# Fitting an antibody around D43 of a bacterial acetyl-CoA carboxylase

D43 sat in a target loop just ahead of a strand, offering an antibody both its carboxylate and its backbone. The target was acetyl-CoA carboxylase from Fructilactobacillus fructivorans, possibly just one domain of it.

Target sequence: MEAIPMNSDVTLAGNEILANIDHLFLRVPRTRYWMMIVNNVFDYEYDWFLSSKKKYQQERSQPLYVISNYDLEFLEAIVNYVGKRNLLTTYYRNFGNLVWPTAQRKIQS

Starting antibody Fv: VH: QVQLQQPGTELVKPGASVKLSCKASGYTFTSYKMHWVKQRPGQGLEWIGHINPGDGLLNYNEKFKRMATLTVDKSSSTAYMQLSSLTSEDSAVYYCARSAGGAVFGMDYWGQGTSVTVSS VL: EIQMTQTTSSLSASLGDRVTISCRASQDISNYLNWYQQKPDGTVKLLIYYANQLQSGVPSRFSGSGSGTDYSLTISNLEQEDIATYFCQQSFGIPKTFGGGTKLEIK

Numbering runs sequentially along each chain, without antibody-specific conventions. All structures and changes in binding came from computational prediction, and nothing was measured at the bench.

At the start, target D43 formed a salt bridge with light-chain K96 and hydrogen bonds with heavy-chain H50 and K33, the latter through its backbone. K33 also paired with target E45. Heavy-chain CDR-H3 hydrogen-bonded through its backbone to target E45 and S68, and laid V104 against target D47, F49, P63 and V66. Each design was built on the best so far, the template, and compared with it.

## The N69 edge and the central strands

Heavy-chain G54L with light-chain S30D was predicted to stabilize the complex. Neither original residue had a steady contact. The leucine reached from CDR-H2 to target N69, while the CDR-L1 aspartate found no partner and light-chain I94 left target F42. Extra buried surface at N69 was the likeliest benefit, although the swaps were not separated. Both entered the template.

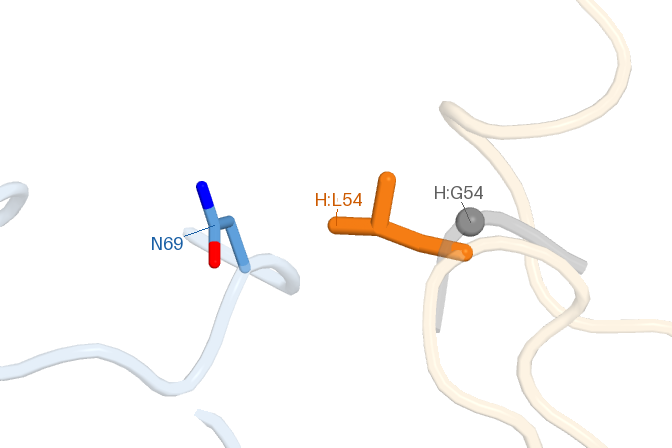
Heavy-chain G54L beside target N69, with the old side chain in gray, the new one in orange and target residues in blue. The close-ups each come from a single predicted structure, whose polar contacts are dashed; the text counts only contacts that most of the models share.

Heavy-chain G101E with light-chain Y50H greatly weakened predicted binding. G101, in CDR-H3, had grazed target E45, V66 and S68; the glutamate brushed only the last two. In CDR-L2, histidine kept target F49 but traded P63 for a hydrogen bond to S61. The antibody shifted, and heavy-chain K33 abandoned target E45 for a salt bridge with D43. An acid so near E45 may have been repelled.

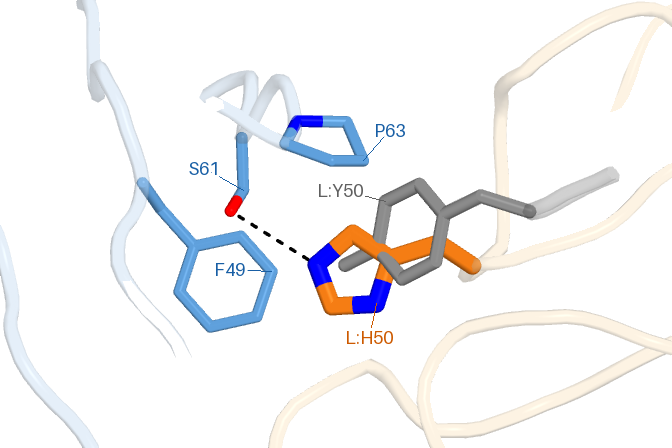
Light-chain Y50H with target F49, S61 and P63.

Heavy-chain L57P with light-chain S91K lost heavily to the template on predicted affinity. L57, in CDR-H2, had spanned target Y44 and Y70, whereas proline reached only Y44. The CDR-L3 lysine, like the serine before it, merely skimmed target D43, and heavy-chain H50 lost its hydrogen bond there. The added charge thus earned no salt bridge, while the tyrosines lost some cover.

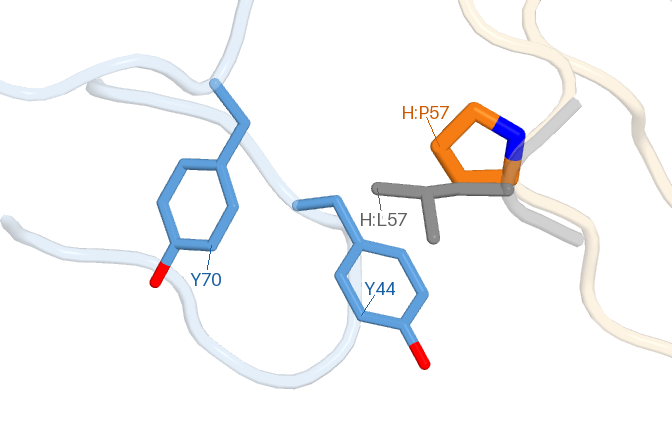
Heavy-chain L57P with target Y44 and Y70.

With heavy-chain A103P and V104H, predicted binding suffered badly. A103 had hydrogen-bonded to target E45 through its backbone, and V104 had rested against target D47, F49 and P63. The variant could not be placed reliably, so its contacts were unknown. Proline lacks an amide hydrogen and histidine is larger and more polar than valine, so either could have upset the tip of CDR-H3.

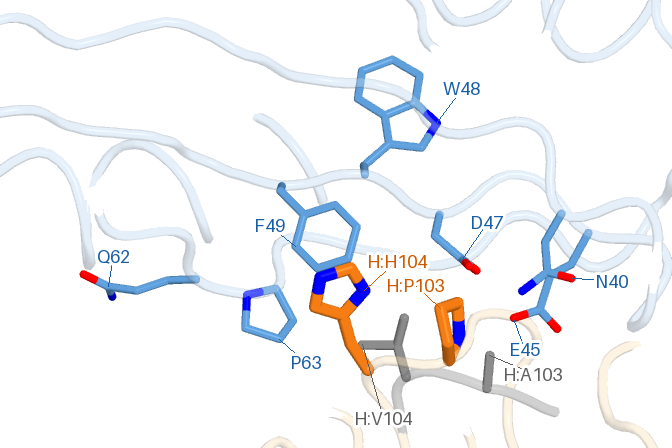
Heavy-chain A103P and V104H near target E45, D47, F49 and P63, with the variant laid onto the template's pose.

## The F49 and P63 patch and the acidic residues beside it

Light-chain Y32K with Y50H left the modelled complex about as stable as before. Y32, in CDR-L1, had only brushed target D47 and F49, and lysine just grazed F49. The histidine kept target P63 but not F49. Light-chain Q53 slipped off P63, while heavy-chain V104 picked up target V66. Tolerance of Y50H here cast suspicion on heavy-chain G101E in the earlier pairing. The template stayed.

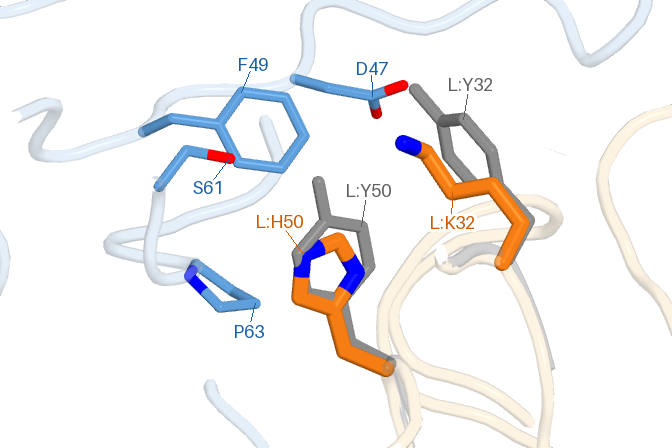
Light-chain Y50H and Y32K with target D47, F49, S61 and P63.

Heavy-chain L57V with light-chain K96N sharply weakened predicted binding. Valine, like proline before it, held target Y44 but fell short of Y70. The neutral asparagine in CDR-L3 gave up the salt bridge to target D43 and gained nothing. Either loss could have been costly, though both failures at heavy-chain 57 were consistent with a need for leucine's reach.

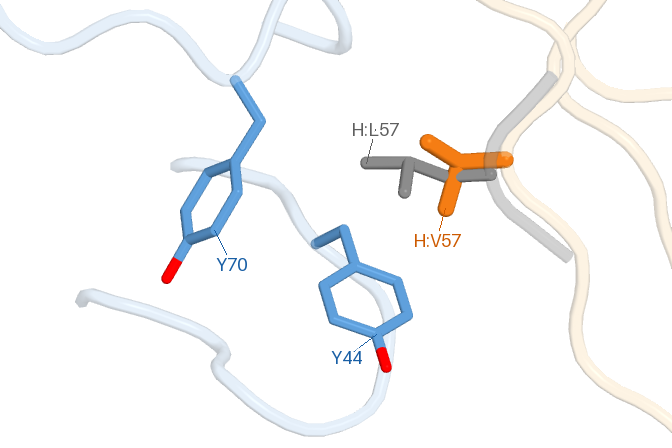
Heavy-chain L57V with target Y44 and Y70.

Heavy-chain G101R with V104K fell far behind the template on predicted affinity. The arginine only skimmed target V66. The lysine left valine's site at target D47, F49 and P63 to lie against N40 and form a salt bridge with D43. The antibody moved, losing the backbone hydrogen bonds from heavy-chain A100 and G102 to target S68 and E45. A new charge pair apparently could not repay the displaced loop.

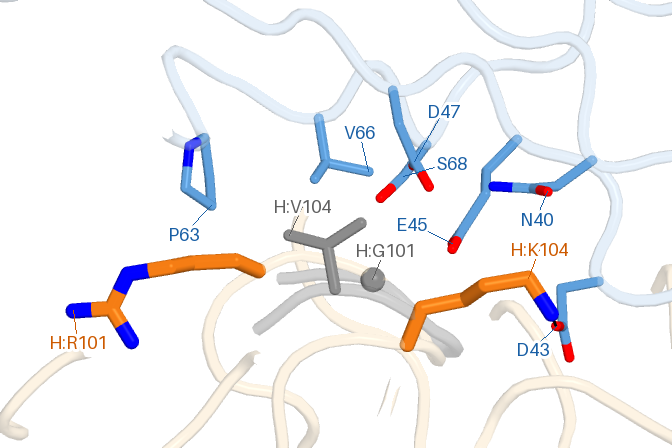
Heavy-chain V104K and G101R among target N40, D43, E45, D47, P63, V66 and S68.

## CDR-H3 along the target strands

With heavy-chain L54Y and G102F, predicted binding suffered severely. Tyrosine failed to keep leucine's contact with target N69. Phenylalanine replaced glycine's backbone hydrogen bond to target E45 with contacts to D47, P63, Y65 and V66. The pose shifted, and heavy-chain H50, N52 and A100 lost their hydrogen bonds to target D43 and S68. The ring seemed to gain surface at the expense of the surrounding fit.

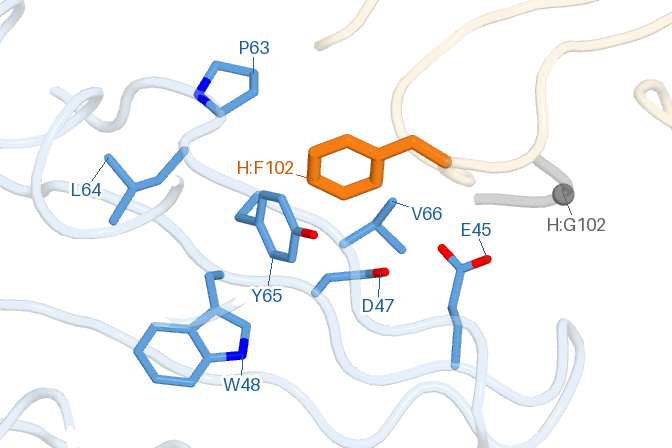
Heavy-chain G102F near target E45, D47, P63, Y65 and V66, with the old binder laid onto the new pose.

Heavy-chain G101Y with A103V was predicted to destabilize the complex, though less drastically. Tyrosine settled against target Y65 and V66, and valine met target D43 in place of alanine's backbone bond to E45. The light chain gained contacts, including a hydrogen bond from its Y32 to target D47, but heavy-chain A100 and G102 lost their backbone bonds. Again, bulk appeared to keep the loop from lying close.

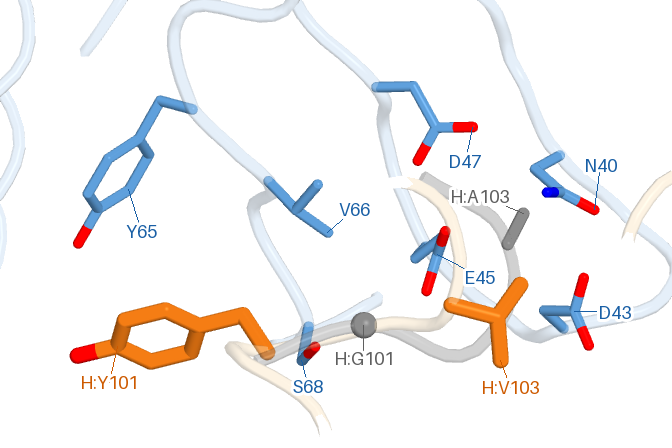
Heavy-chain G101Y and A103V near target D43, E45, Y65 and V66.

Heavy-chain F105R with light-chain Y50F improved predicted binding. F105 had covered target P63, Y65 and V66; arginine kept only V66, which heavy-chain V104 now also reached. Light-chain F50 retained the tyrosine's contacts with target F49 and P63. Shedding a hydroxyl might have suited that nonpolar patch, but the contacts did not clearly explain the gain or assign it to either swap. Both joined the template.

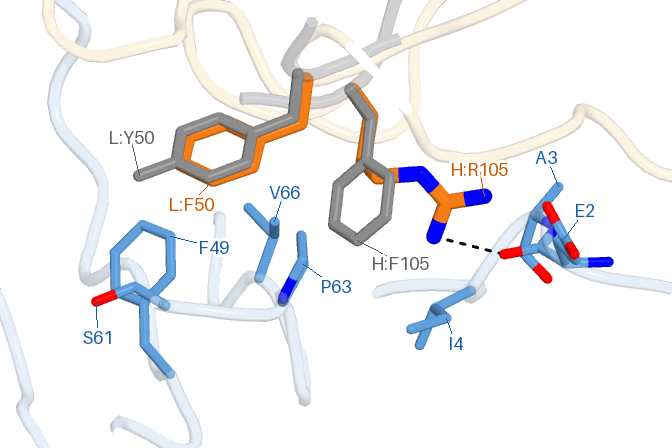
Heavy-chain F105R and light-chain Y50F near target E2, A3, F49, P63 and V66.

## The D43 network and the base of CDR-H3

Heavy-chain H50E with light-chain Y32W lost to the new template by a wide margin in predicted affinity. The CDR-H2 histidine had hydrogen-bonded to target D43, while the tyrosine had lightly touched target D47 and F49. No dependable arrangement emerged for the variant. Placing a carboxylate opposite D43 was an obvious liability, but the bulky tryptophan could also have contributed.

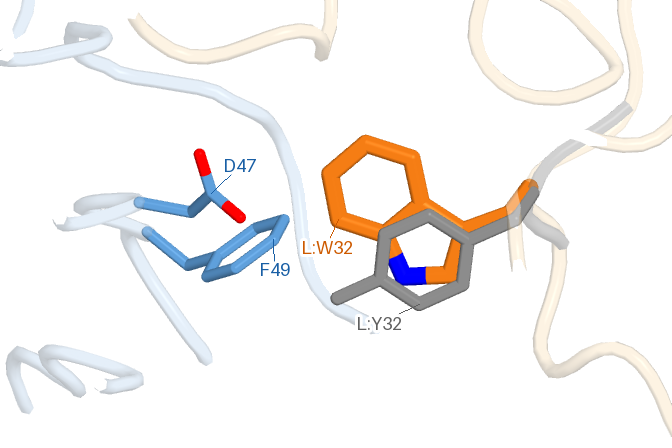
Light-chain Y32W near target D47 and F49, with the variant laid onto the template's pose.

With heavy-chain D108A and light-chain Q55H, predicted binding was essentially unaffected. Neither position, at the base of CDR-H3 and in CDR-L2 respectively, held a steady target contact before or after. Elsewhere, heavy-chain H50, A100 and G102 lost their hydrogen bonds to target D43, S68 and E45. That cautioned against blaming earlier losses on those bonds alone. Neither swap was kept.

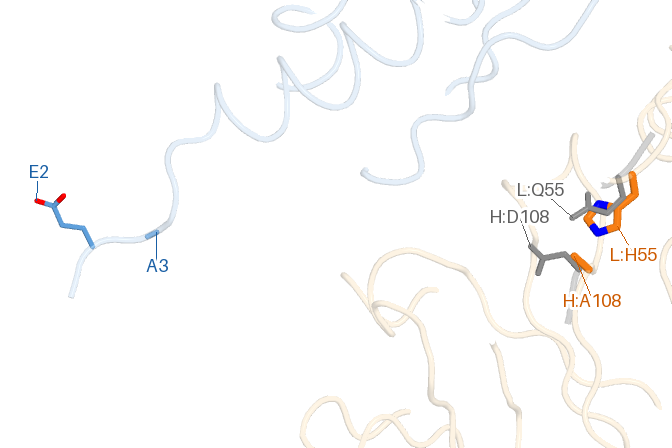
Heavy-chain D108A and light-chain Q55H with target E2 and A3.

Heavy-chain D108A with light-chain L33F also left predicted stability about unchanged. Neither the old nor the new residues engaged the target steadily. The same hydrogen bonds disappeared, suggesting an indirect effect of the shared D108A. Heavy-chain H50 still leaned against target D43, and light-chain Y32 gained a hydrogen bond to target D47, perhaps compensating. The template was retained.

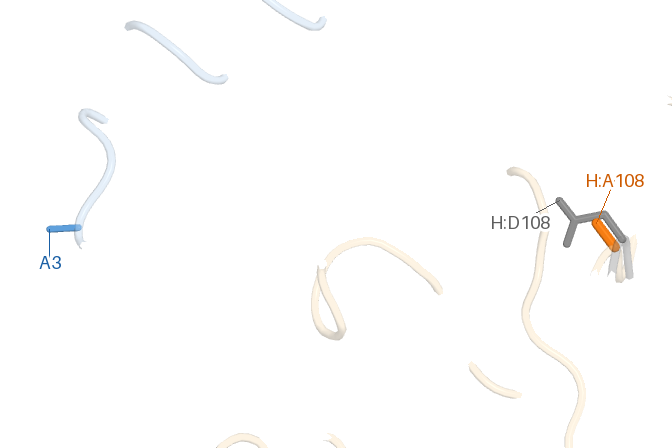
Heavy-chain D108A with target A3.

## From S68 to the light-chain rim and the target's N-terminus

Heavy-chain A100I with light-chain Q53L had no appreciable effect on predicted binding. Isoleucine preserved alanine's hydrogen bond to target S68, understandably for a bond made by the backbone. Leucine lay against target P63 as glutamine had, while heavy-chain R105 lost target V66. The greasier side chains found no new partners and were not carried forward.

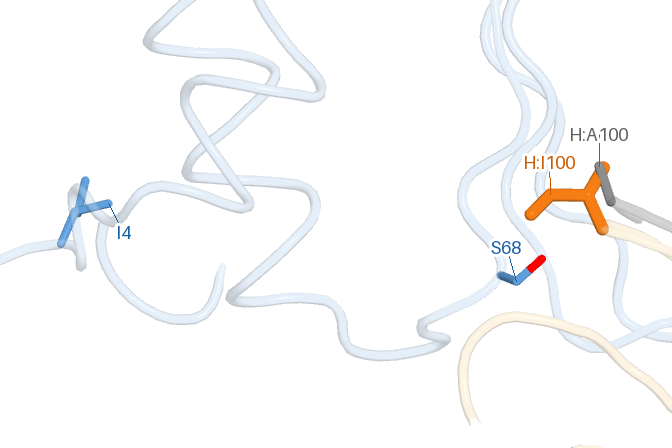
Heavy-chain A100I with target I4 and S68.

Heavy-chain G101R with light-chain Y32H trailed the template badly on predicted affinity. The original residues had only light contacts, glycine with target E45, V66 and S68 and tyrosine with target D47 and F49. The variant's position was too uncertain to interpret. Acidic, basic and aromatic replacements for G101 had all appeared in losing designs, suggesting a need for glycine's small size or flexibility, although each came with another swap.

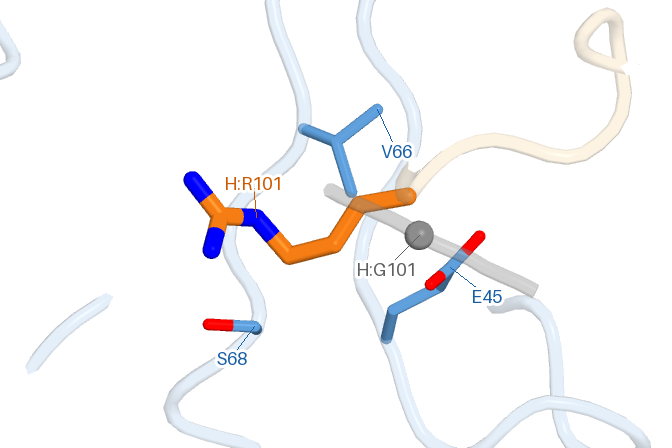
Heavy-chain G101R near target E45, V66 and S68.

With light-chain Y32W and F50H, predicted binding suffered greatly. Tryptophan pressed against target F49, which tyrosine had only brushed, while histidine kept target P63 but lost phenylalanine's contact with F49. Heavy-chain R105 also left target V66. Since histidine had been tolerated beside light-chain K32 in the earlier template, the tryptophan or the combination was suspect, but losing F50 could have mattered too.

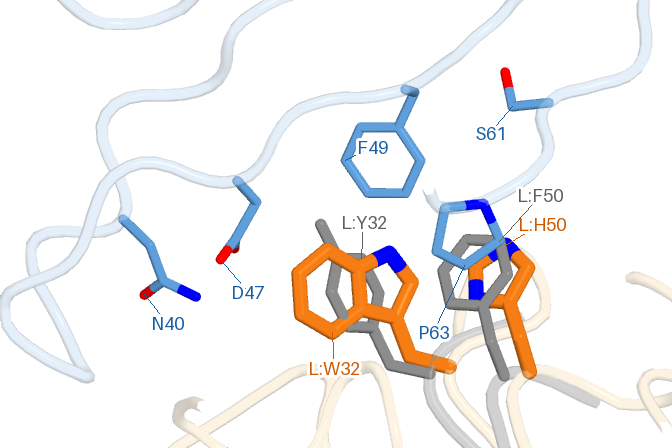
Light-chain F50H and Y32W near target D47, F49, S61 and P63.

Heavy-chain S31L with light-chain Q53V left the modelled complex about equally stable. S31, in CDR-H1, had lain against target P5 and M6 and hydrogen-bonded to the M6 backbone; leucine kept none of this. Valine maintained glutamine's contact with target P63. The target's N-terminal segment therefore seemed to contribute little, and the template stood.

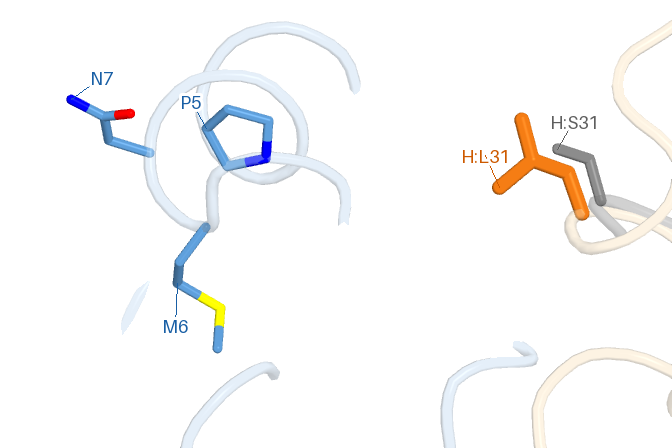
Heavy-chain S31L with target P5, M6 and N7.

## What the target wants

The best design carried heavy-chain G54L and F105R with light-chain S30D and Y50F. It was predicted to bind better than the starting antibody, with a confidently modelled interface.

Final sequence: VH: QVQLQQPGTELVKPGASVKLSCKASGYTFTSYKMHWVKQRPGQGLEWIGHINPLDGLLNYNEKFKRMATLTVDKSSSTAYMQLSSLTSEDSAVYYCARSAGGAVRGMDYWGQGTSVTVSS VL: EIQMTQTTSSLSASLGDRVTISCRASQDIDNYLNWYQQKPDGTVKLLIYFANQLQSGVPSRFSGSGSGTDYSLTISNLEQEDIATYFCQQSFGIPKTFGGGTKLEIK

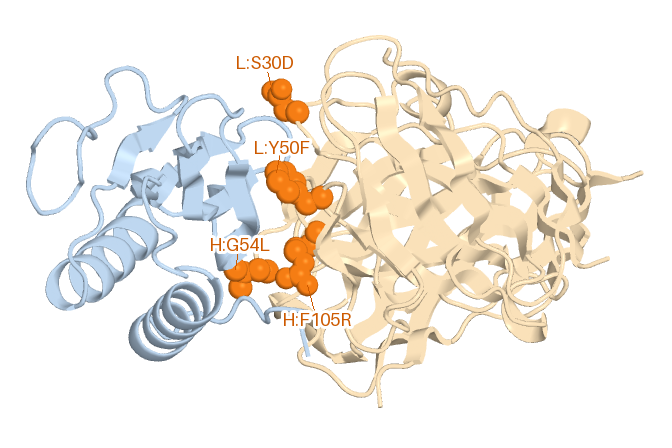
The whole final complex, with the target in pale blue, the binder in pale orange and side chains that differ from the start as orange spheres.

The predictions favored positive charge and hydrogen-bonding groups opposite target D43 and E45, supplied by heavy-chain K33 and H50 and light-chain K96. Along the target strands, they favored a compact CDR-H3, with heavy-chain G101, G102 and A103 lying close and V104 against target F49, P63 and V66.

On the flanks, they favored leucine at heavy-chain 57 to span target Y44 and Y70, leucine at heavy-chain 54 against target N69, and phenylalanine at light-chain 50 over target F49 and P63. Heavy-chain R105 and light-chain D30 came with predicted gains but had no clear role of their own. Heavy-chain 31, 100 and 108 and light-chain 33, 53 and 55 tolerated the swaps tried.

Because swaps came in pairs, individual blame remained an inference. Still, the predictions argued against acids facing target D43 or E45, removal of light-chain K96, shorter side chains at heavy-chain 57, tryptophan at light-chain 32, and added bulk, charge or proline across heavy-chain 101 to 104.